Designing a helical minibinder against ribonuclease VapC

The site on the bacterial ribonuclease VapC poses a problem of mixed chemistry. Its largely helical surface sets leucines and alanines beside arginines and acidic loop residues, so a binder must cover nonpolar ground while accommodating the charges around it. The binder here has 78 residues and meets the site with two helices.

Target sequence: MGASFESADAVIHLDTSFLIRALLPGSSQREQLRTWAGANETITMSSVAWTEFLCGPLDARAASLAATLVDRRLDFTTEMAEVAARLFNVTGRRRNSMTDCMIAAAAIAEDTAIATGNLRDFSRFEEHGLALL

Starting binder: MASEEEKKKEEVFREVRRLFRLLIIEVLSALIAMARKDDGDEDDDERERELQRMTAALLLMMKAFKKVEKEAKKEEER

A model of the two together, with the target as the first chain:
């Protein structure tokens, strides 16, 4: 049995687009989410990504189910803010990128790989410390 | 330290949690799909009511499961 008792030690960090696409019928993201859920992997989101998700047309019951599915919702820390600002500044200060920078920063600070439905938007952060799934 | 009986209990809780997580994905997906249609068809209305009843039942079962899980953990710590 060794020193490790972990049945699943990978932590999966979702961005908003992945979760939205995973909840649409027939998506590849849905199959991937089912695989992680069935393996009891820890599913995490930053509070920023969670905010974006809740801004969709969800009733309270759907929000409660989603809150149960997502094991951890990470508070956005000052350290994450500093990482997000660095990402923003080194990737061109694009007006519509702040949210992506904040989400990527949370994953970087937690040393977790991110699952995204928008690979192009997040791939530019790979050379700055982001791991993509 | 963990007895054979404790290991079996942990395994059952993991399986039940796994099944709940998979069911949550299906029900949540169906809720979102119904909300996006928003066309008011009577067949869609009945399907939506059924889905809301399933959601309420699922949330109740999850609450009960978490309570049983919490009680089992509390007893283990004694």
């Amino acid at each position: 049995m060794g020193a490790s008792f972990e049945s699943a030690d990978a932590v999966i960090h979702l961005d908003t687009s992945f979760l939205i696409r995973a909840l649409l019928p027939g998506s590849s993201q849905r199959e991937q989410l089912r695989t992680w859920a069935g393996a009891n992997e820890t599913i995490t989101m930053s509070s920023v990504a969670w905010t974006e998700f809740l801004c969709g047309p969800l009733d309270a019951r759907a929000a409660s189910l989603a809150a149960t599915l997502v094991d951890r919702r990470l508070d956005f820390t000052t350290e994450m803010a500093e990482v997000a600002a660095r990402l923003f500044n080194v990737t061109g200060r694009r007006r519509n990128s702040m949210t992506d920078c904040m989400i990527a920063a949370a994953a970087i600070a937690e040393d977790t790989a991110i699952a995204t439905g928008n690979l192009r938007d997040f791939s530019r952060f790979e050379e700055h410390g982001l791991a993509l799934l | 330290m963990a007895s054979e009986e404790e290991k079996k209990k942990e395994e059952v809780f993991r399986e039940v949690r796994r099944l709940f997580r998979l069911l949550i994905i299906e029900v949540l997906s169906a809720l979102i799909a119904m909300a996006r249609k928003d066309d008011g068809d009577e067949d869609d209305d009945e399907r939506e009511r059924e889905l809301q009843r399933m959601t309420a039942a699922l949330l109740l079962m999850m609450k009960a499961f978490k309570k049983v899980e919490k009680e089992a953990k509390k007893e283990e710590e004694r």

All structures and binding outcomes below come from computation, and none is measured. Each round makes swaps in the parent sequence, meaning the best binder so far.

Round 1. The swaps are L28I and K66T. Binder L28, on the first helix, rests against target L23, A62, L65 and A66, while K66 only grazes target T68. If you make both swaps, predicted binding goes down, and the parent sequence stays. I28 loses target A62, T66 has no lasting contact, and binder R21 loses its hydrogen bond to the target A37 backbone. Isoleucine branches closer to the backbone and may fit this hollow less well than leucine.

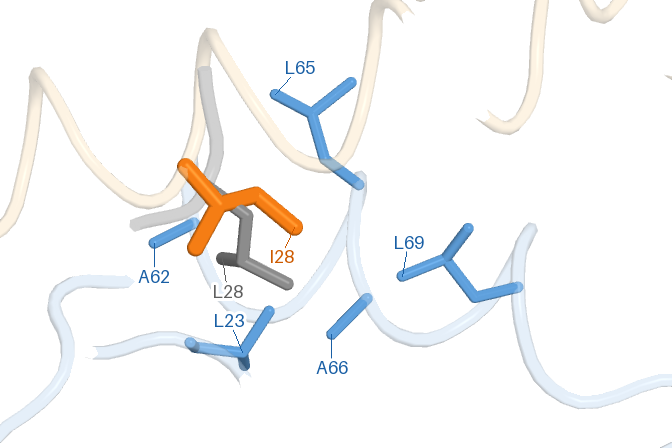
L28I near target L23, A62, L65 and A66, with the old side chain gray, the new one orange and target residues blue. Only one of the repeated predictions is pictured each time, with dashes for its possible hydrogen bonds; some don't hold up in repeat predictions, and the text doesn't count them.

Round 2. R18S shortens a binder residue lying against target G38, and L28W enlarges the leucine between target L23 and L65. When binding is modelled, the pair hurts it severely and is discarded. No reliable bound arrangement emerges. Tryptophan may be too bulky for the hollow, though R18S could contribute.

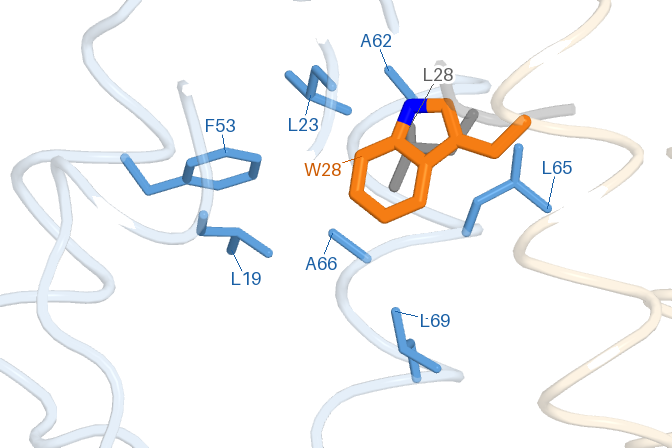
L28W among target L19, L23, F53, A62, L65, A66 and L69.

Round 3. L19N changes a binder residue with no persistent target contact, and E26D shortens the acid paired with target R30 and R34. Relative to the parent sequence, the swaps seem to leave predicted complex formation about the same, and neither is kept. D26 retains both salt bridges, although binder R36 loses target L24. The arginines are probably flexible enough to reach either acid.

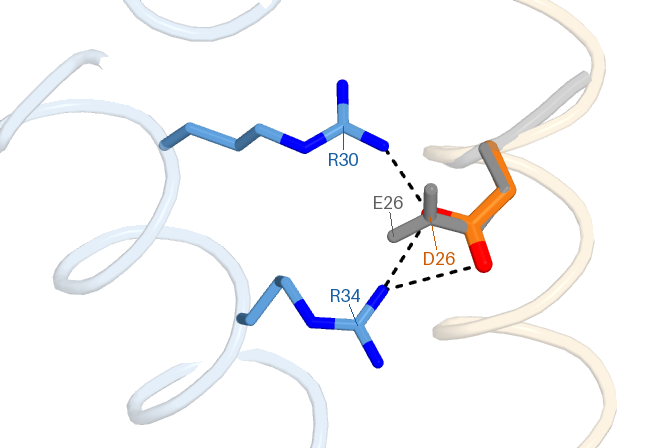
E26D beside target R30 and R34.

Round 4. I24A and V27S shrink binder residues that both cover target L65, with I24 also reaching T68. With these swaps, predicted binding drops, so the parent sequence stands. A24 and S27 merely brush their former partners, and binder R21 loses its bond to the target A37 backbone. Uncovering L65 from both positions plausibly sacrifices hydrophobic burial.

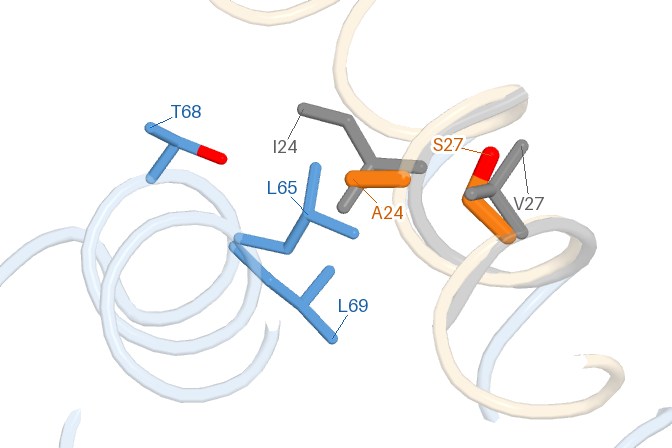
I24A and V27S near target L65, T68 and L69.

Round 5. L22A and R36P replace first-helix residues that lie against target R34 and L24, respectively. The computed effect on binding is harmful, and the pair is dropped. Neither new residue keeps a regular target contact. The lost packing may explain this, and proline, which lacks a backbone amide hydrogen, may also disturb the helix.

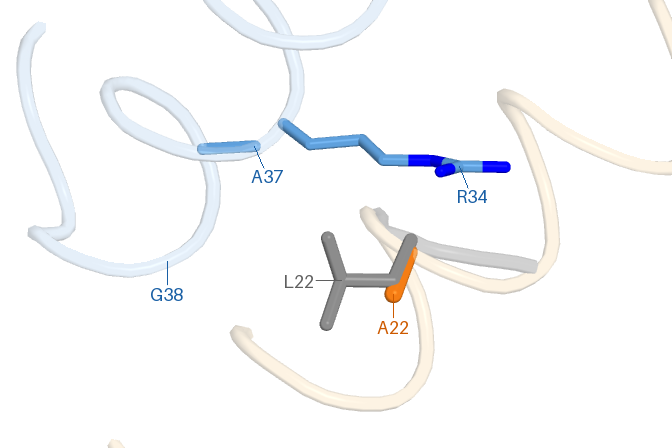
L22A near target R34, A37 and G38.

Round 6. The swaps are R21E and Q52N. Binder R21 lies against target A37, hydrogen-bonds to the A37 and E41 backbones, and forms a salt bridge with D71. Q52, on the second helix, bonds to target D59 and R61. Against the parent sequence, the pair is predicted to disfavor the complex strongly and is rejected. The model cannot place this binder with confidence. Glutamate cannot donate arginine's hydrogen bonds and would probably repel target D71, though N52 may share responsibility.

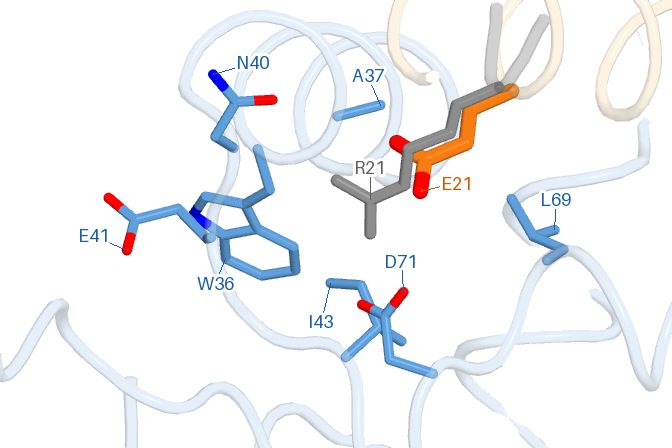
R21E near target A37, E41 and D71.

Round 7. R17E reverses a binder charge at the fringe of target N40, and L22F enlarges the residue resting on target R34. If both are made, expected binding falls, and the parent sequence is retained. F22 adds contacts with target A37 and G38, E17 still only skims N40, and binder R36 loses target L24. These contacts offer no clear explanation, but a wider footprint evidently need not help.

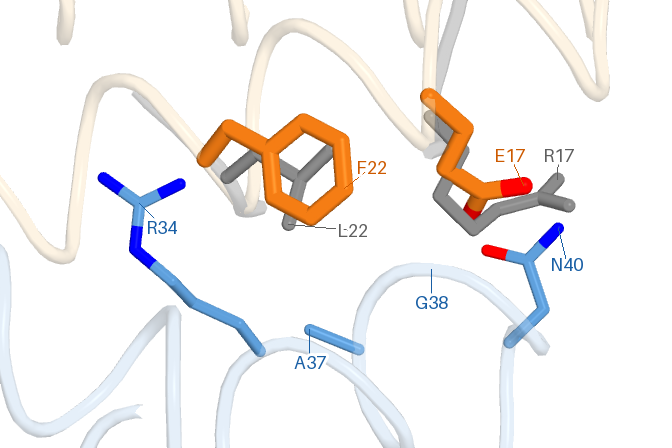
L22F and R17E near target R34, A37, G38 and N40.

Round 8. E26M replaces the binder acid facing target R30 and R34, while L28F puts a ring where leucine meets target L23, A62, L65 and A66. In the prediction, the pair hurts binding greatly and is set aside. No dependable complex is found. Methionine cannot form salt bridges, and phenylalanine may distort the packing, so either could be responsible.

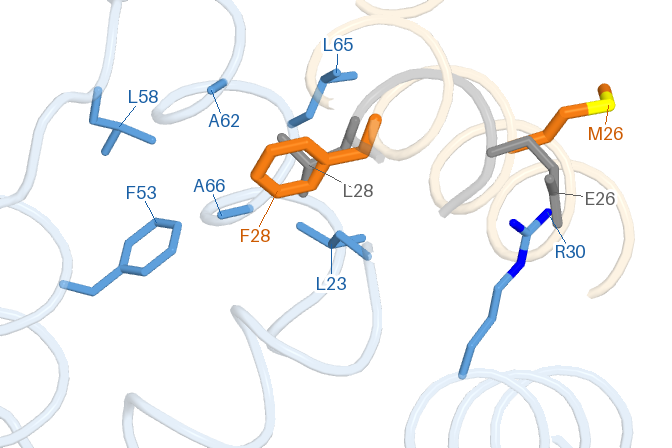
L28F and E26M near target L23, R30, A62, L65 and A66.

Round 9. R14A removes a binder side chain that hydrogen-bonds to target S7, and I24T alters the contact with target L65 and T68. Modelled complex formation appears essentially unaffected, and the parent sequence continues. A14 loses S7 but keeps the backbone bond to target N40, while T24 loses T68 but holds L65. The S7 bond thus looks dispensable, and threonine's branched shape may preserve enough of isoleucine's packing.

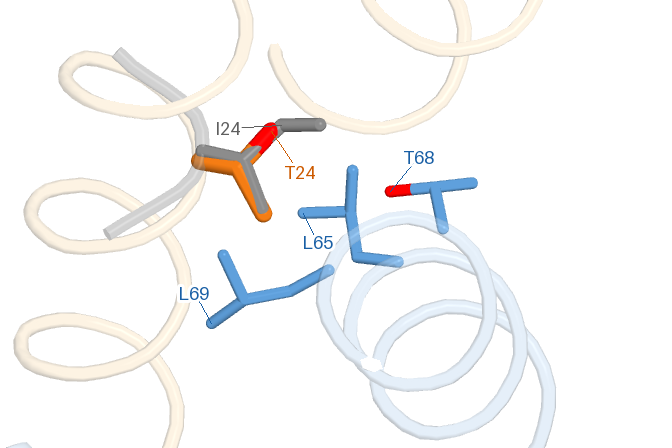
I24T near target L65, T68 and L69.

Round 10. R21Q neutralizes the binder's partner for target A37, E41 and D71, and I24R places a charge where isoleucine covers target L65 and T68. Make these swaps and predicted binding goes down sharply, so neither is carried forward. The binder's position becomes uncertain. Glutamine cannot pair ionically with D71, and arginine probably suits the nonpolar patch poorly.

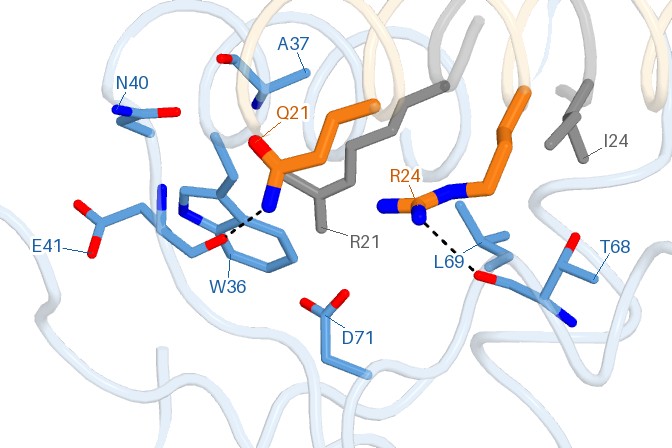
R21Q and I24R near target A37, E41, T68, L69 and D71.

Round 11. E26D returns at the binder position facing target R30 and R34, now with Q52T, which replaces the glutamine bonded to target D59 and R61. Evaluated together, they help predicted binding, and this design becomes the parent sequence. D26 keeps its salt bridges, while T52 gives up D59 but bonds to and lies against R61. Binder L31 and E48 also engage target R61, the latter through a salt bridge, although binder I32 loses target L58 and binder L58 slips from target L65. Since E26D changed little in round 3, a better fit around R61 is the likelier cause, but Q52T is never tested alone.

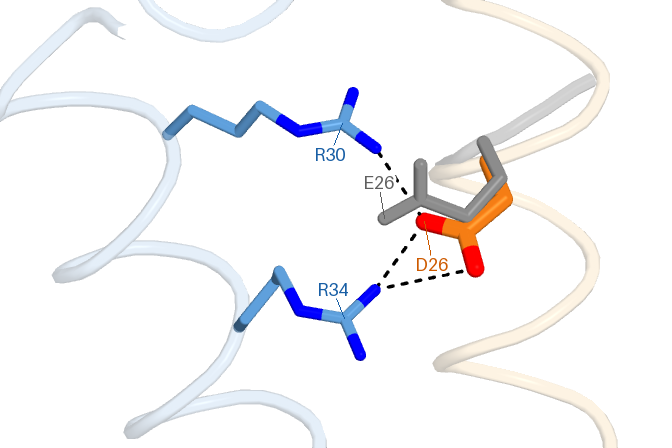
E26D with target R30 and R34.

Round 12. R21L substitutes a hydrocarbon for the binder arginine linked to target A37, E41 and D71, and T55S trims a second-helix contact with target R61 and L65. Relative to the new parent sequence, they seem to disfavor the modelled complex and are not kept. L21 touches target A37 and L69 but makes no polar bonds, and S55 loses R61. Nonpolar packing probably cannot replace the arginine's network, though the threonine's methyl group may matter too.

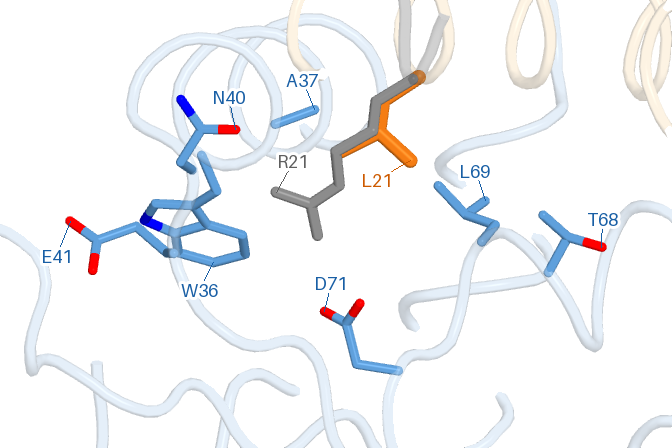
R21L near target A37, E41, L69 and D71.

Round 13. I25L reshapes a binder residue set against target L33, R34 and L69, while L58W enlarges one that now scarcely reaches target L65. With both in place, predicted binding falls steeply, and the parent sequence holds. No trustworthy binding geometry results. Position 25 may need isoleucine's particular branching, or tryptophan may crowd the interface or the binder's own helices.

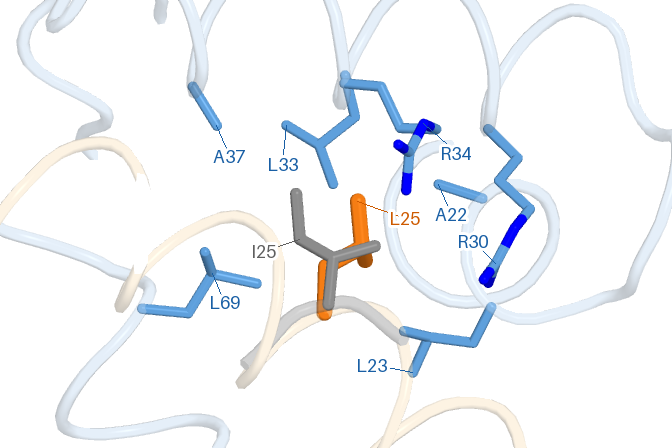
I25L near target L33, R34 and L69.

Round 14. L31I changes a first-helix residue touching target R61 and A62, and M62H changes a second-helix residue touching target T68. The pair is computed to help binding and enters the parent sequence. I31 keeps R61 but loses A62, H62 stays on T68, and binder I24 gains target L69. A subtle repacking is possible, but the contacts do not show which swap is responsible.

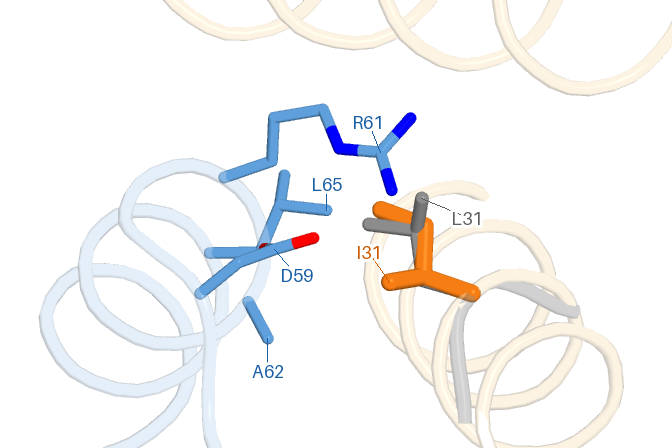
L31I near target D59, R61, A62 and L65.

Round 15. I24E puts an acid where the binder covers target L65, T68 and L69, and L28V shortens the residue against target L23, A62, L65 and A66. Compared with the parent sequence, they heavily disfavor the predicted complex and are dropped. E24 only brushes T68 and L69, V28 reaches just L65 and L69, and binder S29 loses its bond to the target L23 backbone. A charge beside an underfilled hollow likely loosens the hydrophobic center.

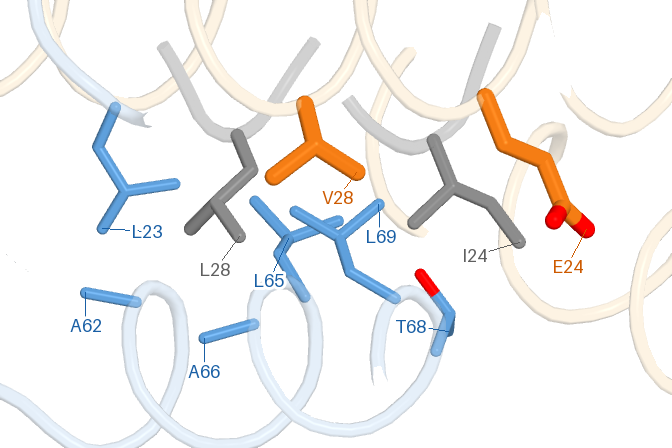
L28V and I24E near target L23, A62, L65, A66, T68 and L69.

Round 16. L28F and L59F introduce rings in place of binder leucines, the first touching target L23, A62, L65 and A66, the second target S64 and L65. If you make both, expected binding goes far down, leaving the parent sequence unchanged. F59 keeps its partners, but F28 trades target L65 for L58. Binder V27 also loses L65, and binder R21 its bond to the target A37 backbone. The ring at 28 may displace the first helix, consistent with round 8.

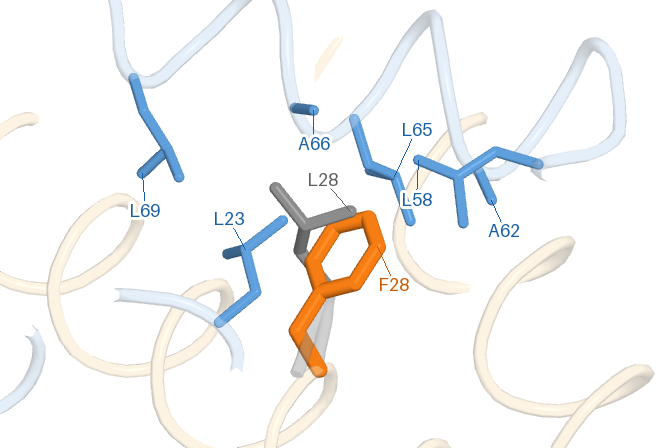
L28F near target L23, L58, A62, L65 and A66.

The best design is that of round 14, carrying E26D, L31I, Q52T and M62H. It is predicted to bind far better than the starting binder, and its interface is modelled with confidence.

Final binder: MASEEEKKKEEVFREVRRLFRLLIIDVLSAIIAMARKDDGDEDDDERERELTRMTAALLLMHKAFKKVEKEAKKEEER

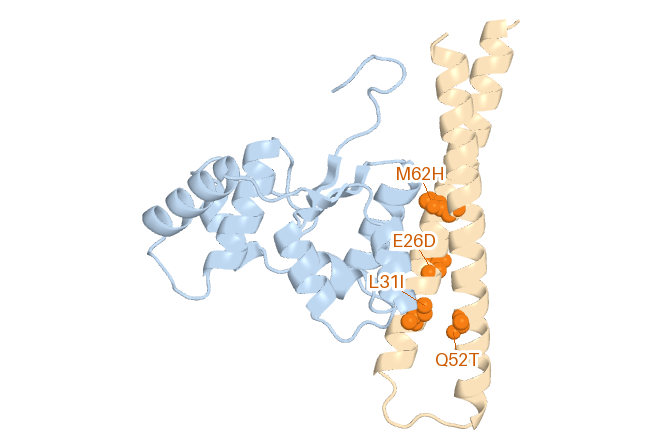
The final complex, with the target pale blue, the binder pale orange and side chains that differ from the start as orange spheres.

Because the swaps come in pairs, preferences at single positions remain inferences. The predictions favor an aliphatic center in which binder I24, I25, V27 and L28 cover target L23, L33, L65 and L69. Leucine looks best at 28, where every variant with a smaller, differently branched or aromatic residue fares worse. Position 24 appears to tolerate threonine, but variants with alanine or a charge there lose ground.

Around this center, the predictions favor arginine at binder position 21 for target D71 and the A37 and E41 backbones, and an acid of either length at 26 for target R30 and R34. They also favor binder E48, T52, T55 and I31 gathered around target R61, with H62 against target T68. The changes to avoid are those that remove the charges at 21 or 26, add bulky rings, or strip packing from target L65.